Substitutions in a nanobody against a heavy metal transporter

The target was a heavy metal transporter from a Clostridiales bacterium, or possibly one domain of it: MKKKFILEGLGCANCASKMEKAISKLPGVNEASINFMFKKLVIDADDDKMPSVIEEAEKIVRRIEPDTRMVPAI

The starting binder was a nanobody of 113 residues: EVQLVESGGGVVQPGGSLRLSCVASRITFRLYFMAWYRQTPGNQRDWLATIFSFGTTDYADSVKGRFTVSRDNAKNTVYLQMNSLRPEDTALYYCRDIFFDYWGQGTLVTVSS

The two are predicted to dock like this:
Amino acid sequence: MKKKFILEGLGCANCASKMEKAISKLPGVNEASINFMFKKLVIDADDDKMPSVIEEAEKIVRRIEPDTRMVPAI
Amino acid sequence: EVQLVESGGGVVQPGGSLRLSCVASRITFRLYFMAWYRQTPGNQRDWLATIFSFGTTDYADSVKGRFTVSRDNAKNTVYLQMNSLRPEDTALYYCRDIFFDYWGQGTLVTVSS
């Protein structure tokens, strides 16, 4: 299952790289990528793990850059 | 297939309050991540708030401190408490299930003097 988010307020490419690495290590994540130019996070994770992955990903984003918001993409 | 139904919209004066509800049609449907959006004519839907599975919440800057999202899992319902309403809050309000990508039909909120 793939879910897409906009990282509103993302202003640091190094922070984006840290977020991407940390989210990629979460249990059940097959792949996570951040496009810094478009501020887009894509998470590919197992369906039954996706609820916990999203919750933990939000915590990771907030920890690394407190002013960045993980907004569900339309 | 699940339907989301918003309710509680209406006409209110500036400074007033409204509480919106979003109910999922299936009792066995588990609400994971729910969000509220709003849309004015000719514009994209704007994200307002998210409530996560375990109750963590996040808000857009434009509504932080005025709007509160909450959930009642026993009733399969998510709420948006809107306080200190302003004319610019006039919009069609939608709830969305983020996990399954379902949208409600919307409930209209009009804030006018």

Residues are numbered sequentially along each chain, without an antibody scheme. Every structure and effect described here came from a computed prediction of the interface, and none was measured.

The site on the target combined a helix bearing Met50, Pro51, Ile54, Glu55, Glu58 and Arg62, strand residues including Lys3 and Arg69 to Pro72, and the tail residues Ala73 and Ile74. The binder met it with all three CDR loops and with framework residues including Tyr37, Trp47 and Asp61.

Round 1 made F52M in the binder's CDR2, where Phe52 lay against the target's Ile54, Glu55 and Glu58. The variant ranked lower than the start and could not be placed reliably on the target. A flexible chain may cover this helix less well than a flat ring.

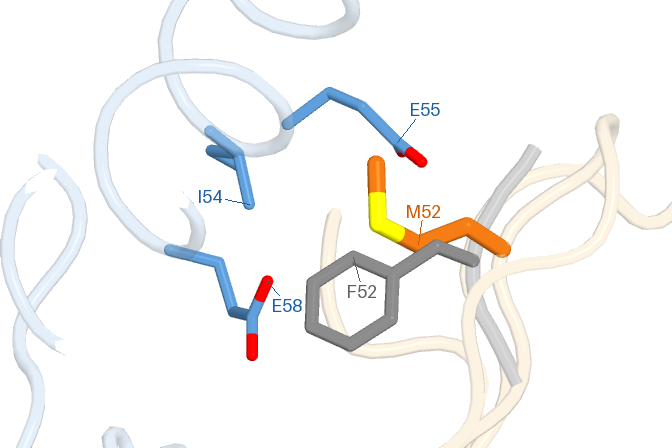
F52M is laid onto the earlier pose, with the old side chain gray, the new one orange, and target Ile54, Glu55 and Glu58 blue. Dashes in these pictures mark polar contacts in a single prediction; only those that persist from model to model count as bonds in the text.

Round 2 tried F100M in CDR3, whose Phe100 only grazed the target's Lys3. The ranking was essentially unchanged, so Phe100 stayed. Methionine made the same marginal contact, suggesting that neither side chain contributed much.

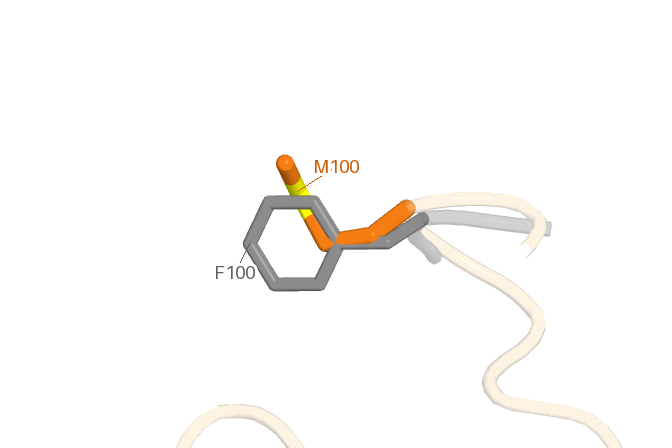
F100M is shown with no target residue close enough to draw.

In round 3, R96L replaced a CDR3 arginine that hydrogen-bonded to the backbone of the target's Ala73. This was a predicted loss, with no dependable model of the complex. Leucine's side chain cannot donate a hydrogen bond, which probably mattered.

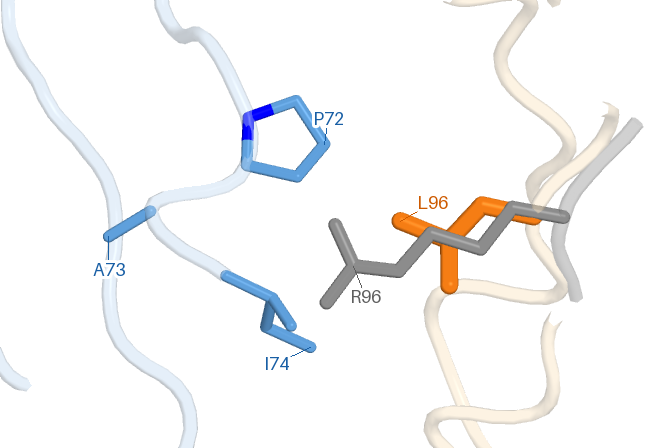
R96L is shown beside target Pro72, Ala73 and Ile74.

Round 4 put histidine in place of the phenyl ring resting on target Ile54, Glu55 and Glu58, giving F52H. It was a far poorer predicted binder, and its placement was uncertain. The smaller, polar ring presumably made a poor partner for isoleucine.

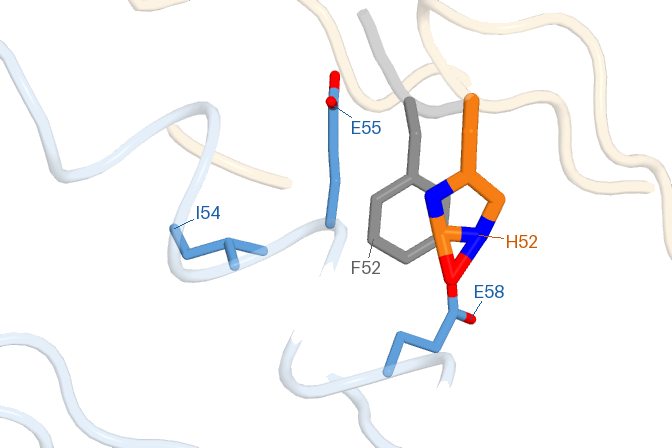
F52H is shown with target Ile54, Glu55 and Glu58.

The binder's Tyr59, in CDR2, used its backbone to hydrogen-bond to the target's Arg69, and round 5 tested Y59E. The result was about level with the start and was not kept. The bond persisted, as a backbone bond can when the side chain changes, but glutamate formed no salt bridge with Arg69.

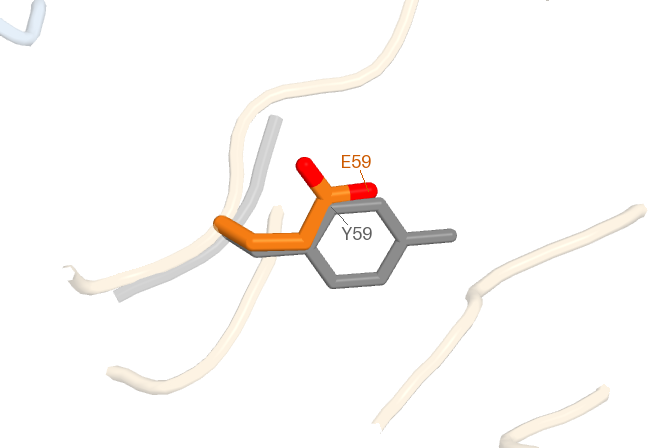
Y59E is shown with no target residue within drawing range.

Round 6 moved to CDR1 with F33N, at a ring that rested on the target's Pro51 and Ile54. A large predicted loss followed, and no trustworthy pose emerged. Short, polar asparagine was probably unable to cover these nonpolar side chains.

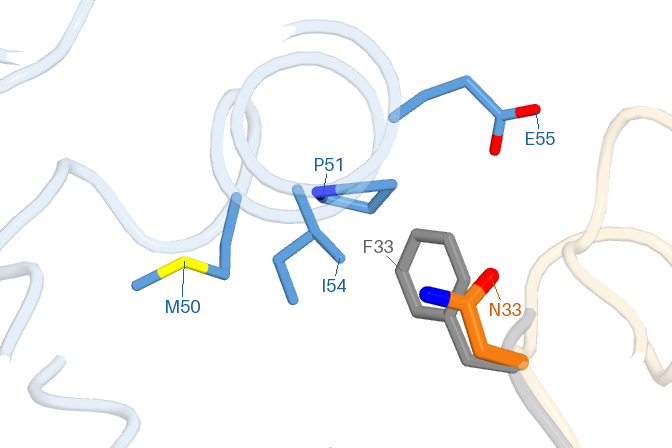
F33N is laid onto the earlier pose, near target Met50, Pro51, Ile54 and Glu55.

Round 7, F52R, placed a positive charge where Phe52 touched target Ile54, Glu55 and Glu58. The substitution was expected to hurt binding, and the pose was unresolved. Any attraction to the glutamates apparently failed to make up for the ring.

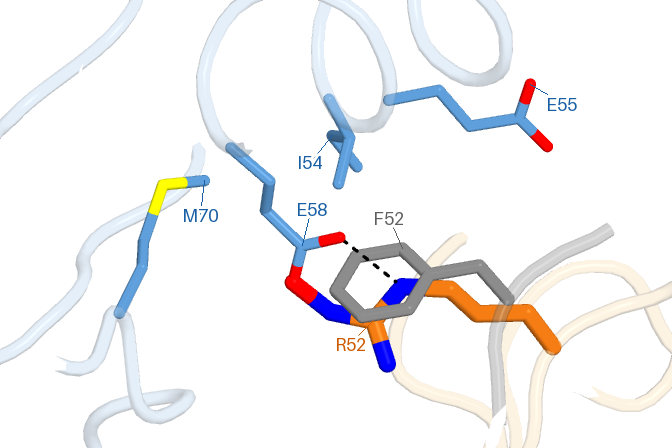
F52R is shown with target Ile54, Glu55, Glu58 and Met70.

Round 8 tried Y59L at the tyrosine whose backbone bonded to target Arg69. It ranked about the same, and the start remained the best design so far. Leucine lost the bond and only brushed Arg69, so that bond seemed to count for little.

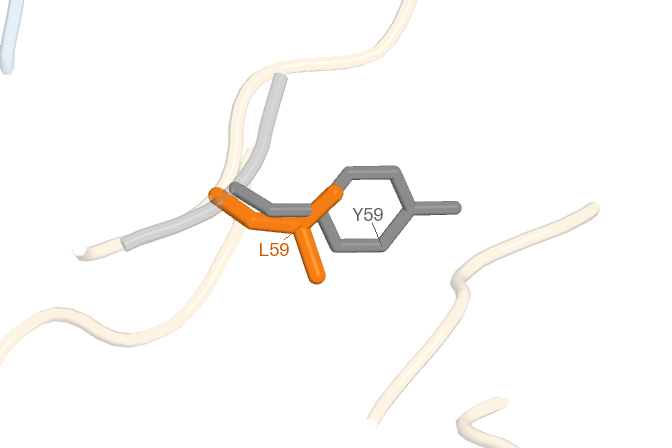
Y59L is shown with no target residue near enough to include.

In round 9, F52N exchanged the ring on target Ile54, Glu55 and Glu58 for a small amide. This variant ranked lower and had no reliable pose. Loss of nonpolar contact with Ile54 was again a plausible cause.

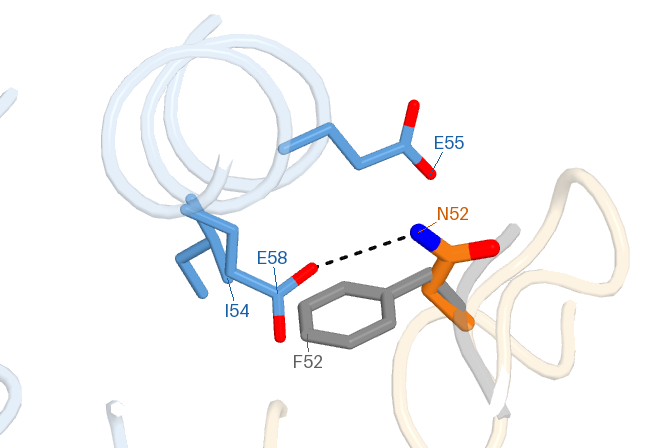
F52N is shown beside target Ile54, Glu55 and Glu58.

Round 10 made T50V in CDR2, where Thr50 lightly touched the target's Pro72. It was a poorer predicted binder, with uncertain placement. Valine is similar in shape but lacks the hydroxyl, so that group may have mattered, although the contacts did not show how.

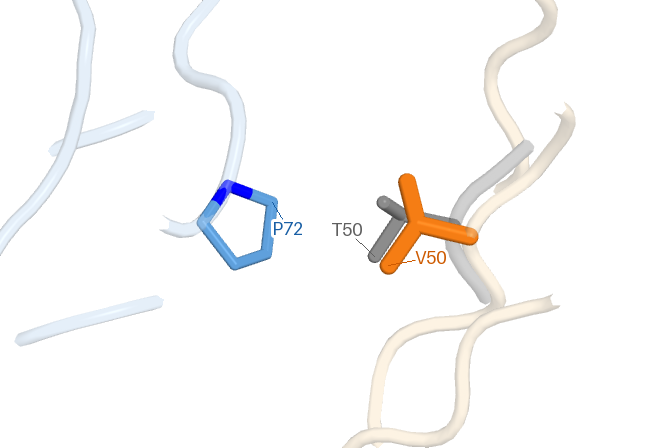
T50V is shown next to target Pro72.

Round 11 tested R96W at the arginine bonded to the backbone of target Ala73. The outcome was a predicted loss, without a credible pose. Tryptophan has a hydrogen bond donor, but its rigid ring may not reach where arginine did.

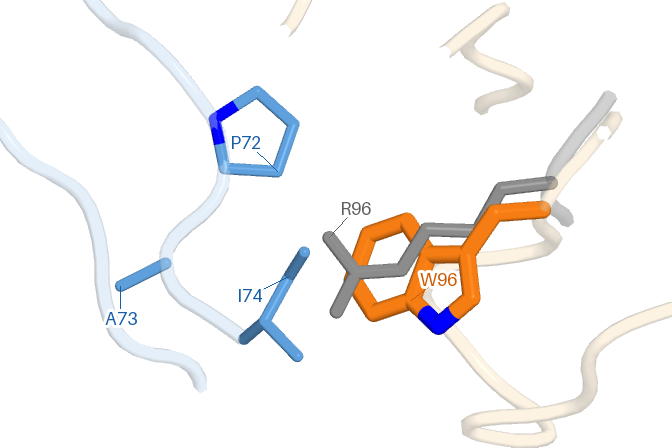
R96W is shown with target Pro72, Ala73 and Ile74.

Round 12 made F99L in CDR3. Phe99 lay against the target's Met1, Met50 and Pro51, and its backbone bonded to target Lys3. The variant ranked higher and became the best design so far. Leu99 gave up Met1 but kept the other contacts. Elsewhere, binder Asp101 gained a salt bridge with target Lys3, while binder Asp58 lost one with target Arg69. The smaller hydrophobic side chain may have let CDR3 settle more favorably around Lys3.

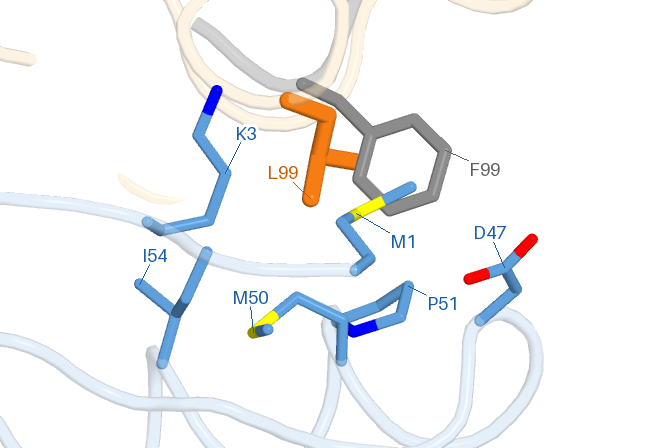
F99L is shown among target Met1, Lys3, Asp47, Met50, Pro51 and Ile54.

With Leu99 carried forward, round 13 tried F52Y, at a ring now resting on target Ile54 and Glu58. It ranked far lower than the best design so far and could not be positioned with confidence. The added hydroxyl may have been costly to bury against the helix.

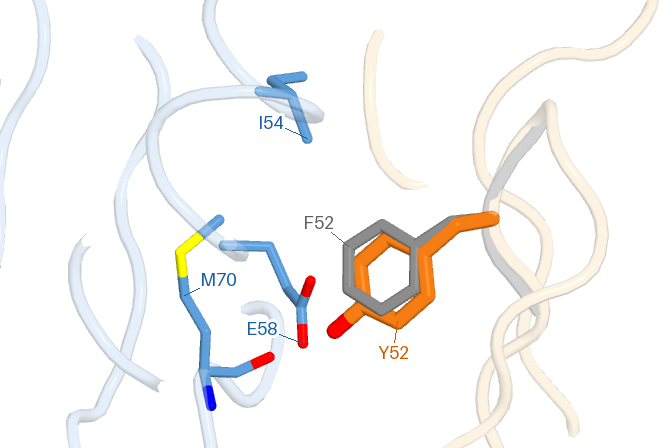
F52Y is laid onto the earlier pose, with target Ile54, Glu58 and Met70.

Round 14 enlarged the same ring, still on target Ile54 and Glu58, through F52W. The predicted loss was large, and the complex was poorly defined. In this sequence background, the loop perhaps could not seat the bulkier indole.

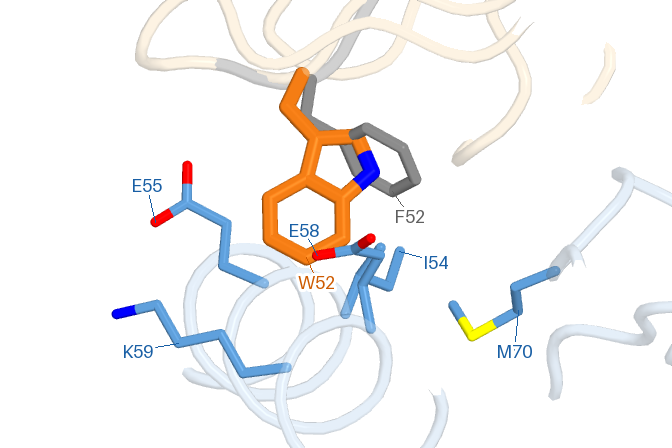
F52W is laid onto the earlier pose, with target Ile54, Glu55, Glu58, Lys59 and Met70.

Round 15 made I98L in CDR3, where Ile98 contacted the target's Phe5 and Pro72 and bonded through its backbone to target Lys3. This was expected to hurt binding severely, and it left no dependable pose. Since the two residues are isomers, the position of the branch probably mattered more than size or hydrophobicity.

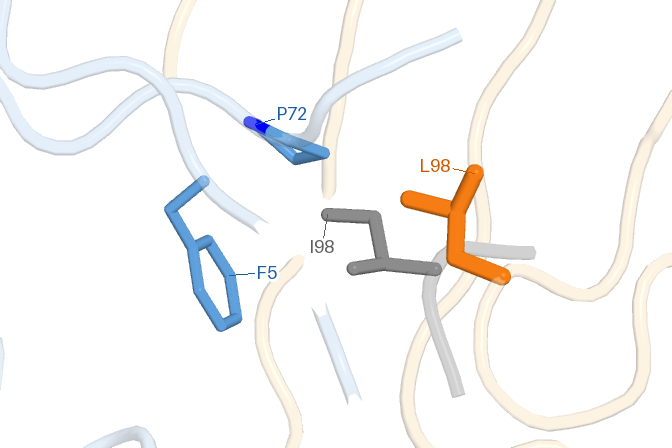
I98L is shown with target Phe5 and Pro72.

In round 16, T50K replaced the threonine that skimmed target Pro72. The variant was a much poorer predicted binder, with no settled placement. A long, charged chain may have crowded the target strand, though crowding would not explain the earlier valine result.

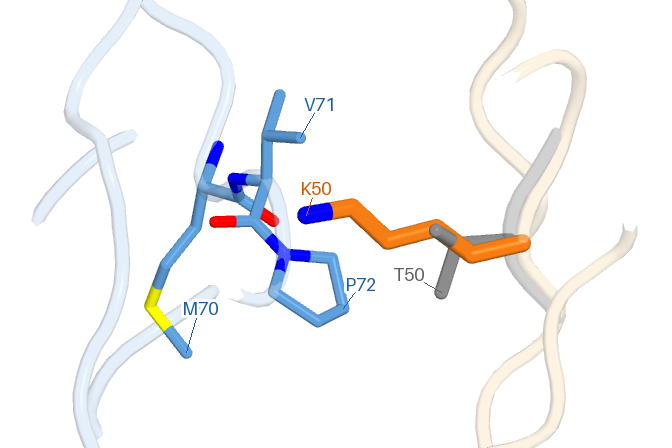
T50K is laid onto the earlier pose, beside target Met70, Val71 and Pro72.

Round 17 tested S53R in CDR2, where Ser53 hydrogen-bonded to the target's Glu55. It brought a predicted gain, making F99L+S53R the best design so far. Arg53 bonded to Glu55 through its backbone. A positive charge may suit this acidic stretch of helix, but no salt bridge appeared, so the contacts did not fully explain the gain.

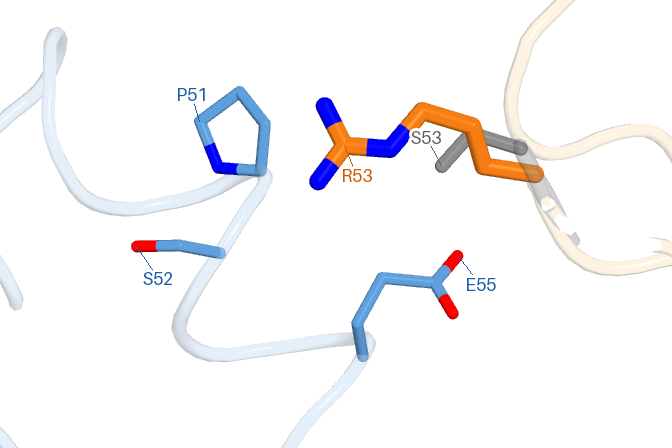
S53R is shown near target Pro51, Ser52 and Glu55.

Round 18 applied F52W to the design carrying Arg53 and Leu99, in which Phe52 still lay on target Ile54 and Glu58. This time it ranked higher and was kept. Trp52 held both contacts and also reached target Met70, while binder Arg96 came close to the like charge of target Lys3. The broader nonpolar contact probably outweighed any repulsion. Only Arg53 distinguished this variant from that of round 14, so the neighbor may have changed how the loop presented the ring.

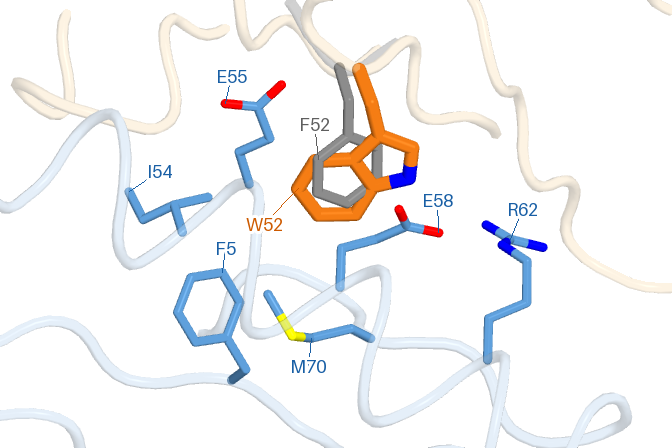
F52W is shown among target Phe5, Ile54, Glu55, Glu58, Arg62 and Met70.

The best design overall, F52W+S53R+F99L, ranked far higher than the start and had a confidently predicted interface: EVQLVESGGGVVQPGGSLRLSCVASRITFRLYFMAWYRQTPGNQRDWLATIWRFGTTDYADSVKGRFTVSRDNAKNTVYLQMNSLRPEDTALYYCRDILFDYWGQGTLVTVSS

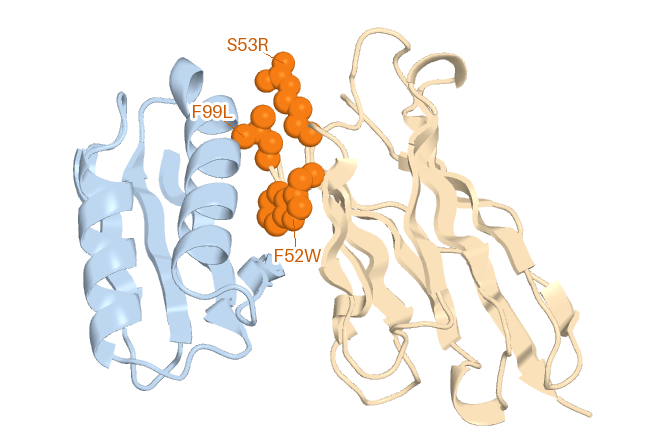
The whole final complex is shown with the target pale blue, the binder pale orange, and side chains that differ from the start as orange spheres.

The predictions favored a binder that covered the target helix around Ile54 with large, mostly nonpolar rings: phenylalanine at binder position 33, and phenylalanine or tryptophan at 52. Tryptophan was preferred only alongside Arg53, itself a predicted gain. In CDR3 they favored leucine at 99 against target Met50 and Pro51, isoleucine at 98 against target Phe5 and Pro72, and arginine at 96 to reach the backbone of target Ala73. The binder's Tyr37, Trp47 and Phe54 added packing, and its Asp58, Asp61 and Asp101 paired with target Arg62, Arg69 and Lys3 respectively, but no substitution tested these contacts.

Binder positions 59 and 100 tolerated the substitutions tried without a predicted benefit. The predictions argued against flexible or more polar replacements at 52, even tyrosine, against a small polar residue at 33, and against hydrophobic residues at 96. They also favored leaving Thr50 and Ile98 alone, since even close chemical relatives ranked lower there.